The target is a cytotoxin from the bacterial family Planococcaceae, or possibly one domain of it. The binding site is formed mostly by loops and has three parts: a nonpolar stretch rich in proline, a polar segment with accessible backbone, and a patch where aromatic side chains sit beside glutamines.

Target sequence: MFELEITNKFKKSYKKFHKNEQKAVSEALKLLATAPPFQPSLRTKRIEGTKSTFEATPNINIRISWEYSQTAEQTLILRNCGHHHDLLRNP

The binder is a nanobody that starts as: QLQLVESGGGLVQAGGSLRLSCTASGSADNLGWFRQGPGKEREFVAVIVFFISRAYYVDSVKGRFTISRDNAKNTLYLQMNSLKSEDTAVYYCAASTVTSRGTEDYWGKGTRVTVSS

Modelled complex:
């Protein structure tokens, strides 16, 4: 299982979500931590204009931006979360 | 279409070793191994993430299994040491490529590993 490093930006964005949206994010994080390259339900995409920042899709409205840690073993960095359009402006 | 062909499975006694091979017909962003034990769901074993050239493992195999890659041969390896009966499974090679349009996953047909006590 991957460890998750939660950034301050992610935490602030997560706190703005309604409780049912927070639950959707939390469920997606459990899947993401298990085998990030091979989770088809998350509809993973590389964020356009980046080499190594990825987008997970907990549901139709919500996005999570993340990347592999280059320094910590078996760790994902959770960069941000938000509604679809808002996330792409600040991934 | 990316093709993955596994080999190296077999019967081995507990405490023994096996090396699995997977030959890929092309490149991918991630190459890895999954396994499916009798009556169980397919589970993650190990992966190499090409971008950072790092290997990752499920906790139950850390220290016993080593994933590696020969780029010149497009071949992925899984060295399995100190095998236990719970390692008995069909082992699948897996690959994924992630673009801004989405992810494409590819799977091999599997190679059977049986660990006897």
């Amino acid at each position: 299982m991957f460890e998750l490093e939660i950034t301050n930006k992610f935490k602030k964005s997560y706190k703005k979500f309604h409780k049912n949206e927070q639950k959707a994010v939390s469920e997606a994080l459990k899947l993401l931590a298990t085998a990030p390259p091979f989770q088809p339900s998350l509809r993973t995409k590389r964020i356009e204009g980046t080499k190594s920042t990825f987008e997970a899709t907990p549901n139709i409205n919500i996005r999570i931006s993340w990347e592999y840690s280059q320094t910590a073993e078996q760790t994902l960095i959770l960069r941000n979360c938000g509604h679809h359009h808002d996330l792409l402006r600040n991934p | 279409q990316l093709q993955l062909v596994e080999s190296g499975g077999g019967l081995v006694q507990a405490g023994g070793s096996l090396r699995l091979s997977c030959t890929a017909s092309g490149s991918a962003d991630n190459l890895g191994w999954f396994r499916q034990g009798p009556g169980k769901e397919r589970e993650f074993v190990a992966v190499i993430v090409f971008f950072i050239s790092r290997a990752y493992y499920v906790d139950s195999v850390k220290g016993r299994f080593t994933i590696s890659r020969d780029n010149a041969k497009n071949t992925l390896y899984l060295q399995m040491n100190s095998l236990k009966s719970e390692d008995t499974a069909v082992y699948y090679c897996a690959a994924s490529t992630v673009t801004s349009r989405g992810t494409e996953d590819y799977w091999g047909k599997g190679t059977r590993v049986t660990v006897s006590s």

Residues are numbered sequentially along each chain, not by an antibody scheme. All structures and binding outcomes here are computational estimates, and none has been measured. Each mutant is made from, and compared with, the best design so far, called the reference.

## Mutant 1: Val98 to Ile

Val98, in the binder's third binding loop (CDR3), rests against the target's Thr44, Lys45, Arg46 and Phe54. With Ile here, predicted affinity increases, and this mutant becomes the reference. Ile98 also reaches target Pro37, and its backbone hydrogen-bonds to Arg46. Elsewhere, binder Arg54 gains a hydrogen bond to the backbone of target Ser69. The extra carbon may fill the space more fully.

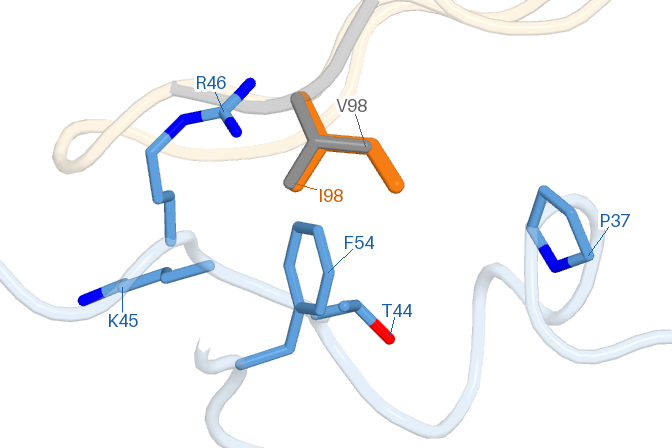
Val98 to Ile, with the old side chain gray, the new one orange, and target Pro37, Thr44, Lys45, Arg46 and Phe54 blue. Throughout, dashed lines are the polar contacts of just the one model drawn; only those that persist from model to model count as bonds in the text.

## Mutant 2: Thr99 to Ile

Next along the loop, Thr99 makes a backbone-to-backbone hydrogen bond with target Arg46. The Ile mutant is predicted to bind far worse and is dropped. It cannot be placed reliably on the target, so its contacts are unknown. Ile branches as Thr does, which suggests that the trouble is added bulk or the missing hydroxyl.

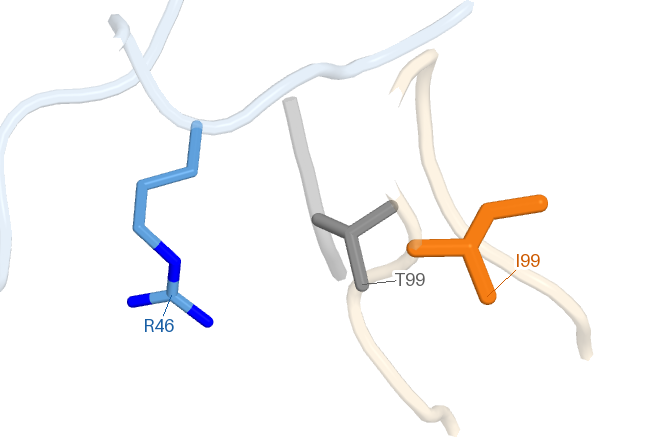
Thr99 to Ile, laid onto the reference's pose beside target Arg46.

## Mutant 3: Thr103 to Ala

The side chain of binder Thr103 hydrogen-bonds to the backbone of target Thr44. Trimming it to Ala leaves the ranking about level, and Thr stays. Ala103 bonds to Thr44 through its own backbone, which may compensate for losing the hydroxyl. The bond from binder Arg54 to target Ser69 disappears without evident cost.

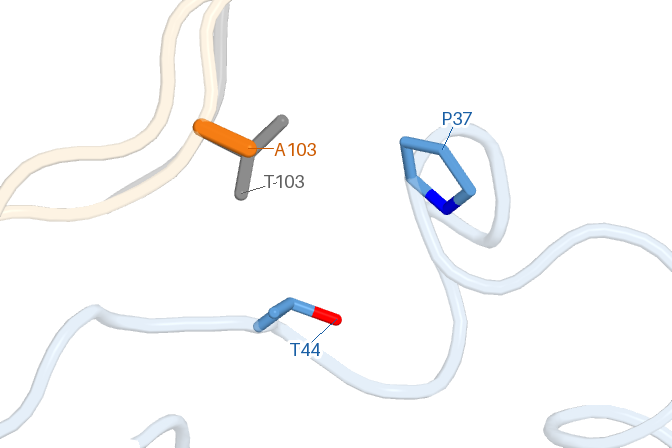
Thr103 to Ala, with target Pro37 and Thr44.

## Mutant 4: Tyr56 to His

Binder Tyr56, just past the second binding loop (CDR2), lies against target Phe2, Tyr68 and Gln74. His is expected to hurt binding and is not kept. It retains Phe2 and Gln74 but loses Tyr68. Nearby, binder Tyr57 loses its backbone bond to Gln74, and Arg54 loses both its bond to target Ser69 and its packing against Gln70. A smaller, more polar ring probably supports this aromatic patch less well.

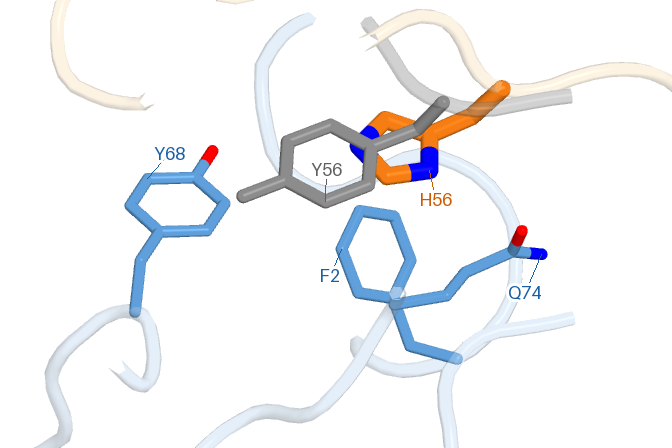
Tyr56 to His, with target Phe2, Tyr68 and Gln74.

## Mutant 5: Thr99 to Tyr

Binder Thr99, whose backbone pairs with target Arg46, now becomes Tyr, which carries a hydroxyl on a large ring. The mutant ranks lower, so Thr remains. No trustworthy bound arrangement emerges to explain why, but a hydroxyl alone is apparently not enough to stand in for Thr.

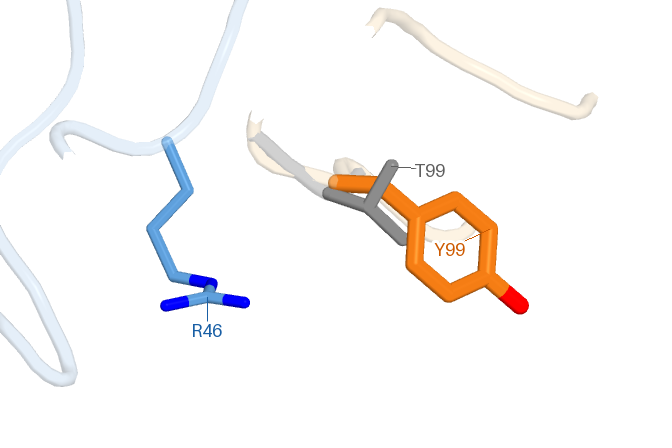
Thr99 to Tyr, beside target Arg46.

## Mutant 6: Thr99 to Trp

The same backbone partner of target Arg46 takes Trp, the largest side chain. Predicted affinity decreases sharply, and the reference stands. The binding geometry is again uncertain. Ile, Tyr and Trp are all bigger and more hydrophobic than Thr, so the loop may need a small polar residue here to present its backbone.

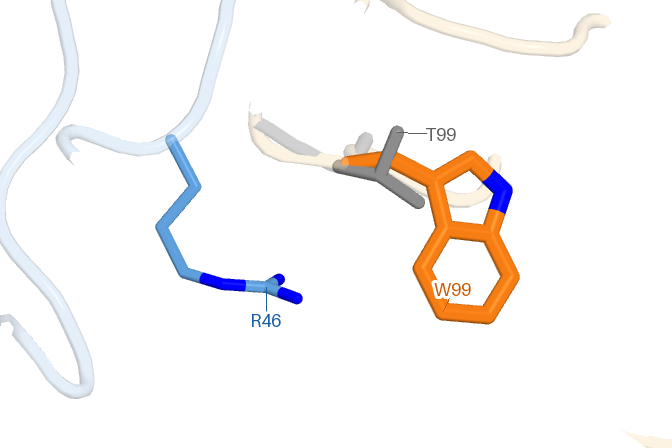
Thr99 to Trp, beside target Arg46.

## Mutant 7: Gly102 to Leu

Gly102, in CDR3, only grazes target Thr44 and Lys45. With Leu in its place the nanobody is predicted to bind worse, and Gly is retained. The modelled complex is too uncertain to read contacts from. Glycine allows backbone angles that other residues disfavor, so Leu may distort the loop, or it may simply lack room.

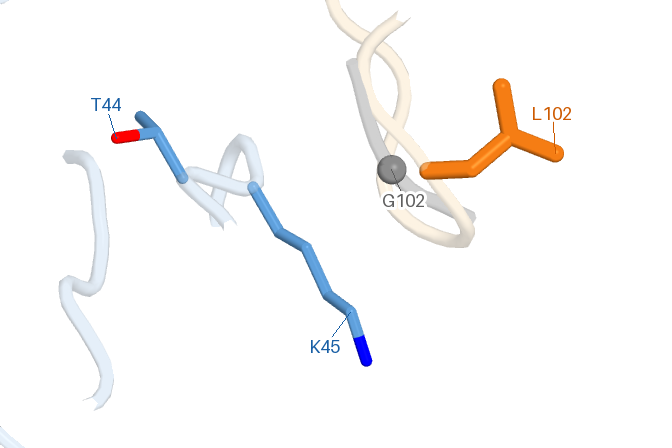
Gly102 to Leu, with target Thr44 and Lys45.

## Mutant 8: Asp105 to Tyr

Near the end of CDR3, Asp105 makes only glancing contact with target Pro37, Phe38 and Pro40. The Tyr mutant is predicted to bind better and becomes the reference, carrying Ile98 with it. The new ring settles against Phe38 and Pro40. Aromatic faces pair well with phenylalanine and proline rings, so Tyr likely suits this surface better than a short, charged side chain that prefers water.

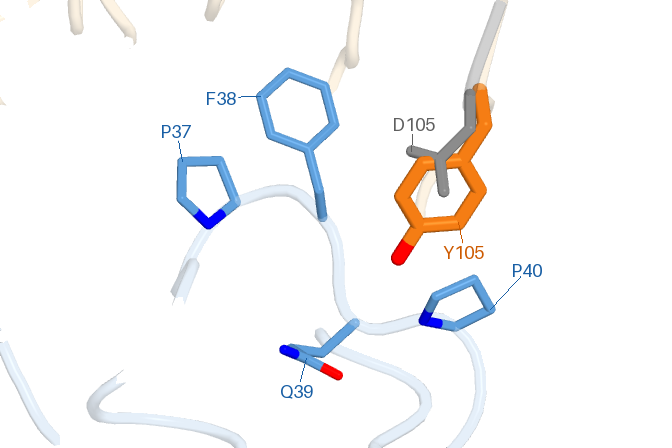
Asp105 to Tyr, with target Pro37, Phe38, Gln39 and Pro40.

## Mutant 9: Ile98 to Val

Binder Ile98, which in this reference touches target Thr44, Lys45, Arg46 and Phe54, returns to Val. Predicted affinity is essentially unchanged, and Ile stays. Val touches the same residues, while binder Thr103 gains a backbone bond to Thr44 and binder Arg54 loses its bond to target Ser69. The earlier advantage of Ile may depend on context, since it does not reach target Pro37 in this reference.

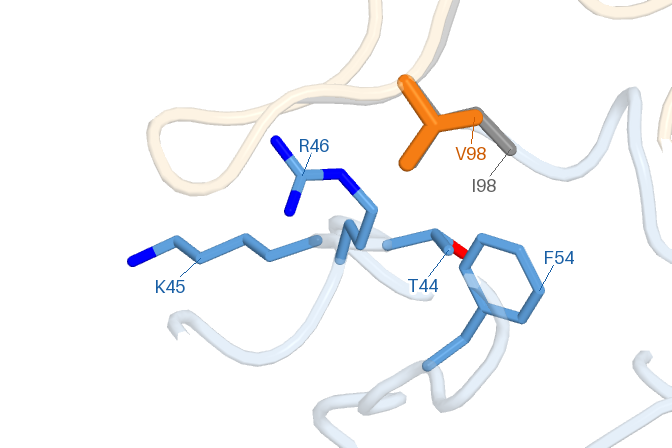
Ile98 to Val, with target Thr44, Lys45, Arg46 and Phe54.

## Mutant 10: Tyr105 to Arg

Binder Tyr105 covers target Phe38 and Pro40. Replacing it with Arg ranks far lower, so Tyr is kept. Arg lies against the same residues, and contacts alone do not explain the drop. Plausibly, a flexible, charged chain is a poor substitute for a flat ring on a nonpolar surface.

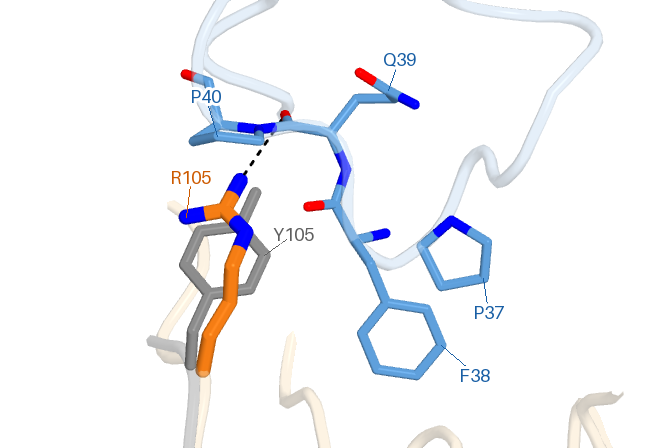
Tyr105 to Arg, with target Pro37, Phe38, Gln39 and Pro40.

## Mutant 11: Arg54 to Lys

Arg54, in CDR2, hydrogen-bonds to the backbone of target Ser69 and Gln70 and leans on Gln70. The Lys mutant ranks about the same and is not adopted. Lys keeps only the hydrogen bond to Gln70. A long, positively charged donor seems sufficient, and the Ser69 bond again looks dispensable.

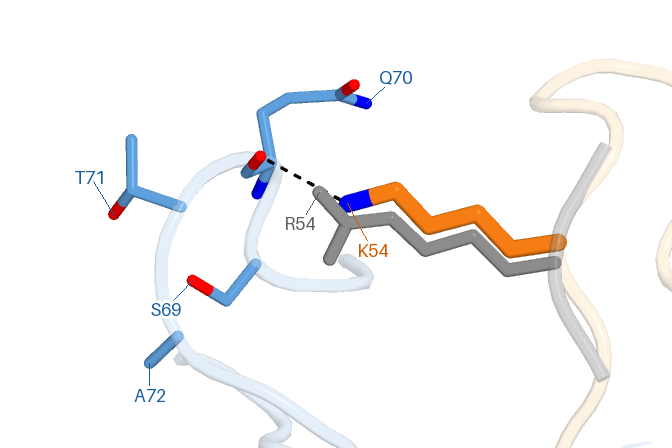
Arg54 to Lys, with target Ser69, Gln70, Thr71 and Ala72.

## Mutant 12: Val47 to Tyr

Binder Val47, on the strand leading into CDR2, touches only target Phe38. Tyr is expected to help binding, and it joins Ile98 and Tyr105 in the reference. Tyr47 reaches target Phe2, Ala35 and Pro37 as well as Phe38, and hydrogen-bonds to Tyr68. Binder Asn30 also gains contact with Phe38, and Ile98 with Pro37. The likely benefit is that the ring bridges the proline-rich stretch and the aromatic patch while its hydroxyl finds a partner.

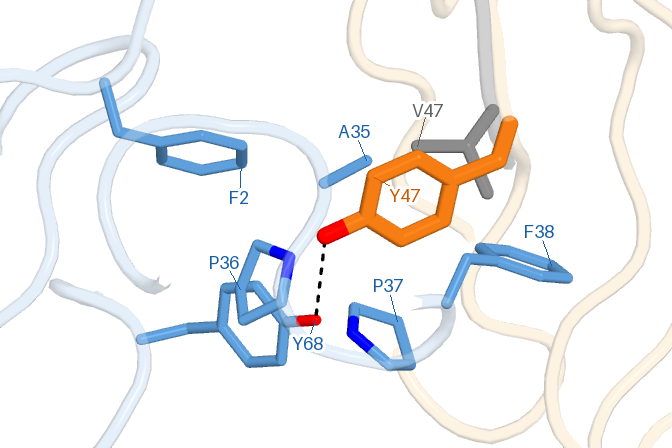
Val47 to Tyr, with target Phe2, Ala35, Pro36, Pro37, Phe38 and Tyr68.

## Mutant 13: Tyr56 to Phe

This change removes the hydroxyl from binder Tyr56, which sits against target Phe2, Tyr68 and Gln74. Predicted binding holds steady, and the reference keeps Tyr. Phe preserves all of those contacts. Read alongside the His mutant, this suggests that the hydrophobic six-membered ring matters more than the hydroxyl.

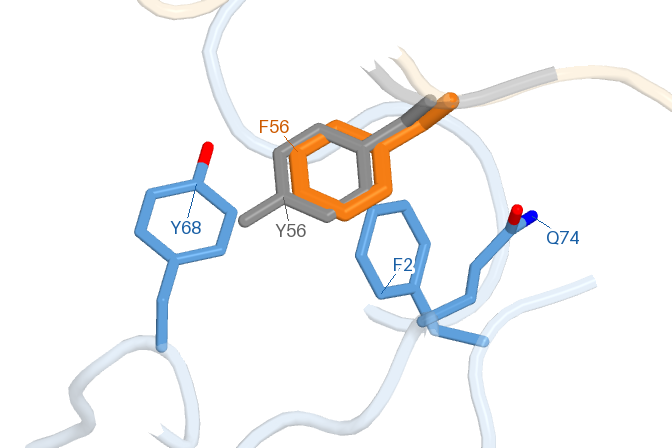
Tyr56 to Phe, with target Phe2, Tyr68 and Gln74.

## Mutant 14: Ala94 to Phe

Ala94, at the base of CDR3, meets target Phe38. With Phe here, predicted affinity decreases, and Ala stays. Phe94 still touches Phe38, but its surroundings rearrange. Binder Phe34, Phe44 and Tyr47 pick up target Pro36, while binder Asn30, Phe34 and Tyr47 lose target Pro37, Phe38 and Ala35, respectively. The added ring probably pushes the target loop out of an already snug fit.

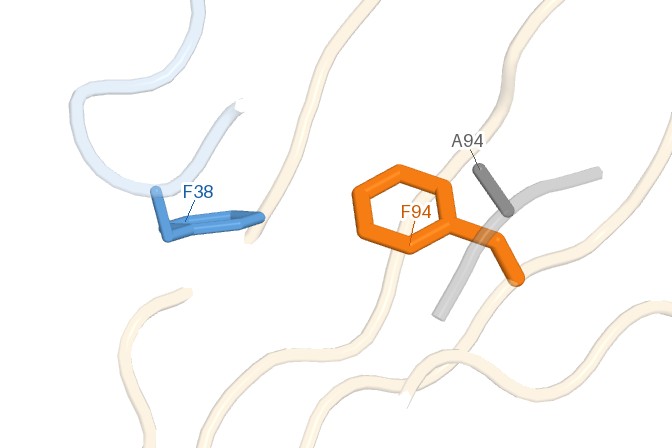
Ala94 to Phe, beside target Phe38.

## Mutant 15: Tyr105 to Arg, alongside Tyr47

Binder Tyr105, still against target Phe38 and Pro40, again becomes Arg, now with Tyr47 present. The mutant is predicted to bind worse and is set aside. Arg keeps both contacts, but binder Ser96 loses its hydrogen bond to the backbone of target Pro37. Mutant 10 fell without that loss, so the missing aromatic ring is the likelier shared cause.

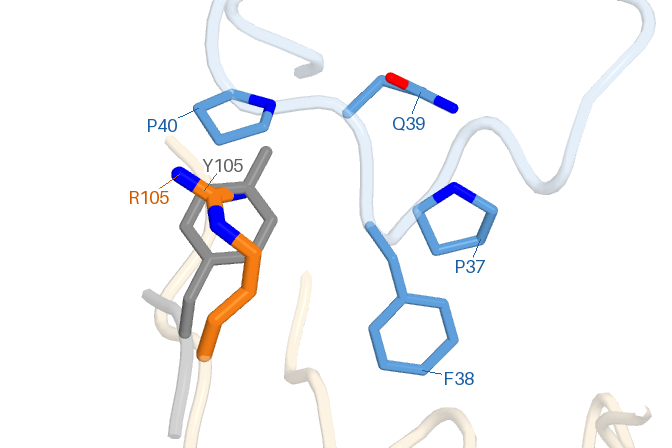
Tyr105 to Arg in the Tyr47 design, with target Pro37, Phe38, Gln39 and Pro40.

## Mutant 16: Arg101 to Gln

Arg101, in CDR3, just brushes target Lys45. Changing it to Gln makes little difference to the ranking, and Arg remains. Gln is similarly peripheral. Removing a positive charge near a lysine might seem useful, but these side chains probably interact too weakly for it to matter.

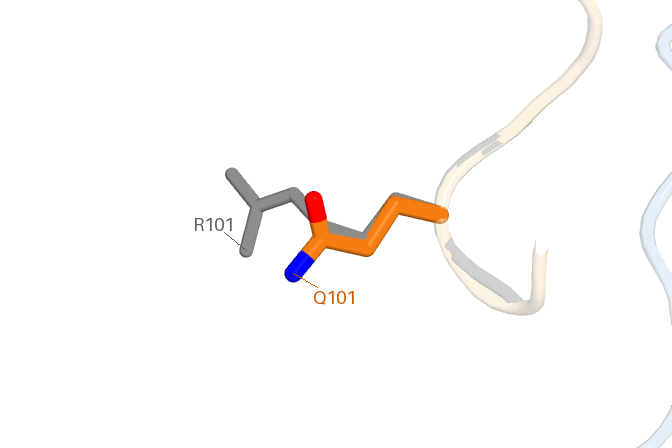
Arg101 to Gln, with no target residue close enough to be drawn.

## Mutant 17: Ala94 to Tyr

Binder Ala94, in contact with target Phe38, now becomes Tyr. This mutant ranks far lower and is discarded. Tyr94 keeps that contact, and binder Phe34, Phe44 and Tyr47 again gain target Pro36. Binder Asn30, Phe34 and Phe44 lose target Pro37, Phe38 and Ala35, respectively. The resemblance to the Phe mutant points to crowding, perhaps compounded by a hydroxyl in nonpolar surroundings.

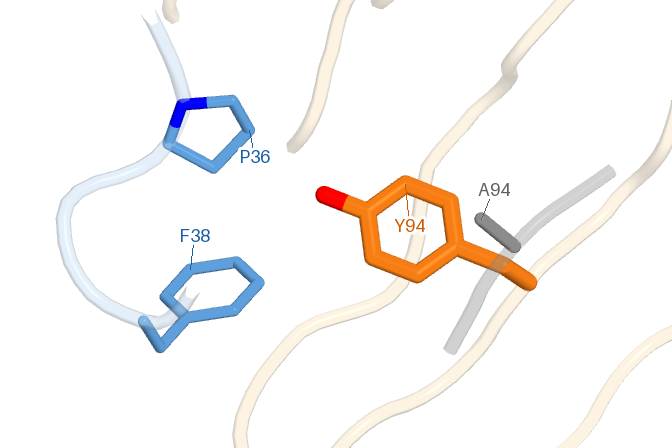
Ala94 to Tyr, with target Pro36 and Phe38.

## What this target wants from a binder

The best design overall is mutant 12, which combines Val47 to Tyr, Val98 to Ile and Asp105 to Tyr. It is predicted to bind far better than the starting nanobody, and its interface is modelled with confidence.

Its sequence is: QLQLVESGGGLVQAGGSLRLSCTASGSADNLGWFRQGPGKEREFVAYIVFFISRAYYVDSVKGRFTISRDNAKNTLYLQMNSLKSEDTAVYYCAASTITSRGTEYYWGKGTRVTVSS

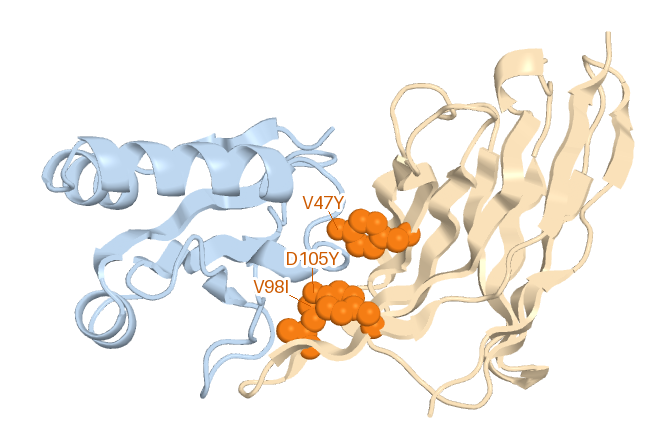
The whole final complex, with the target pale blue, the binder pale orange, and the changed side chains Tyr47, Ile98 and Tyr105 as orange spheres.

The predictions favor a binder that surrounds the target's Pro37 and Phe38, with aromatic rings placed where there is room. Tyr at binder position 105 covers target Phe38 and Pro40, where charged Asp and Arg rank lower. Tyr at 47 links the same loop to target Phe2 and Tyr68. Position 94 also faces Phe38 but favors small Ala, since rings there appear to displace neighboring contacts.

At the target's aromatic patch, the predictions favor Tyr or Phe over His at binder position 56, with either Arg or Lys at 54 to reach the backbone of target Gln70.

Along target Thr44 to Arg46, they favor a branched hydrophobic residue at binder position 98, where Ile matches or beats Val, together with Thr at 99 and Gly at 102. Positions 101 and 103 tolerate Gln and Ala, respectively. Bulky replacements at 99 and 102 are best avoided: even a residue that bonds only through its backbone, or scarcely meets the target, can matter to predicted affinity.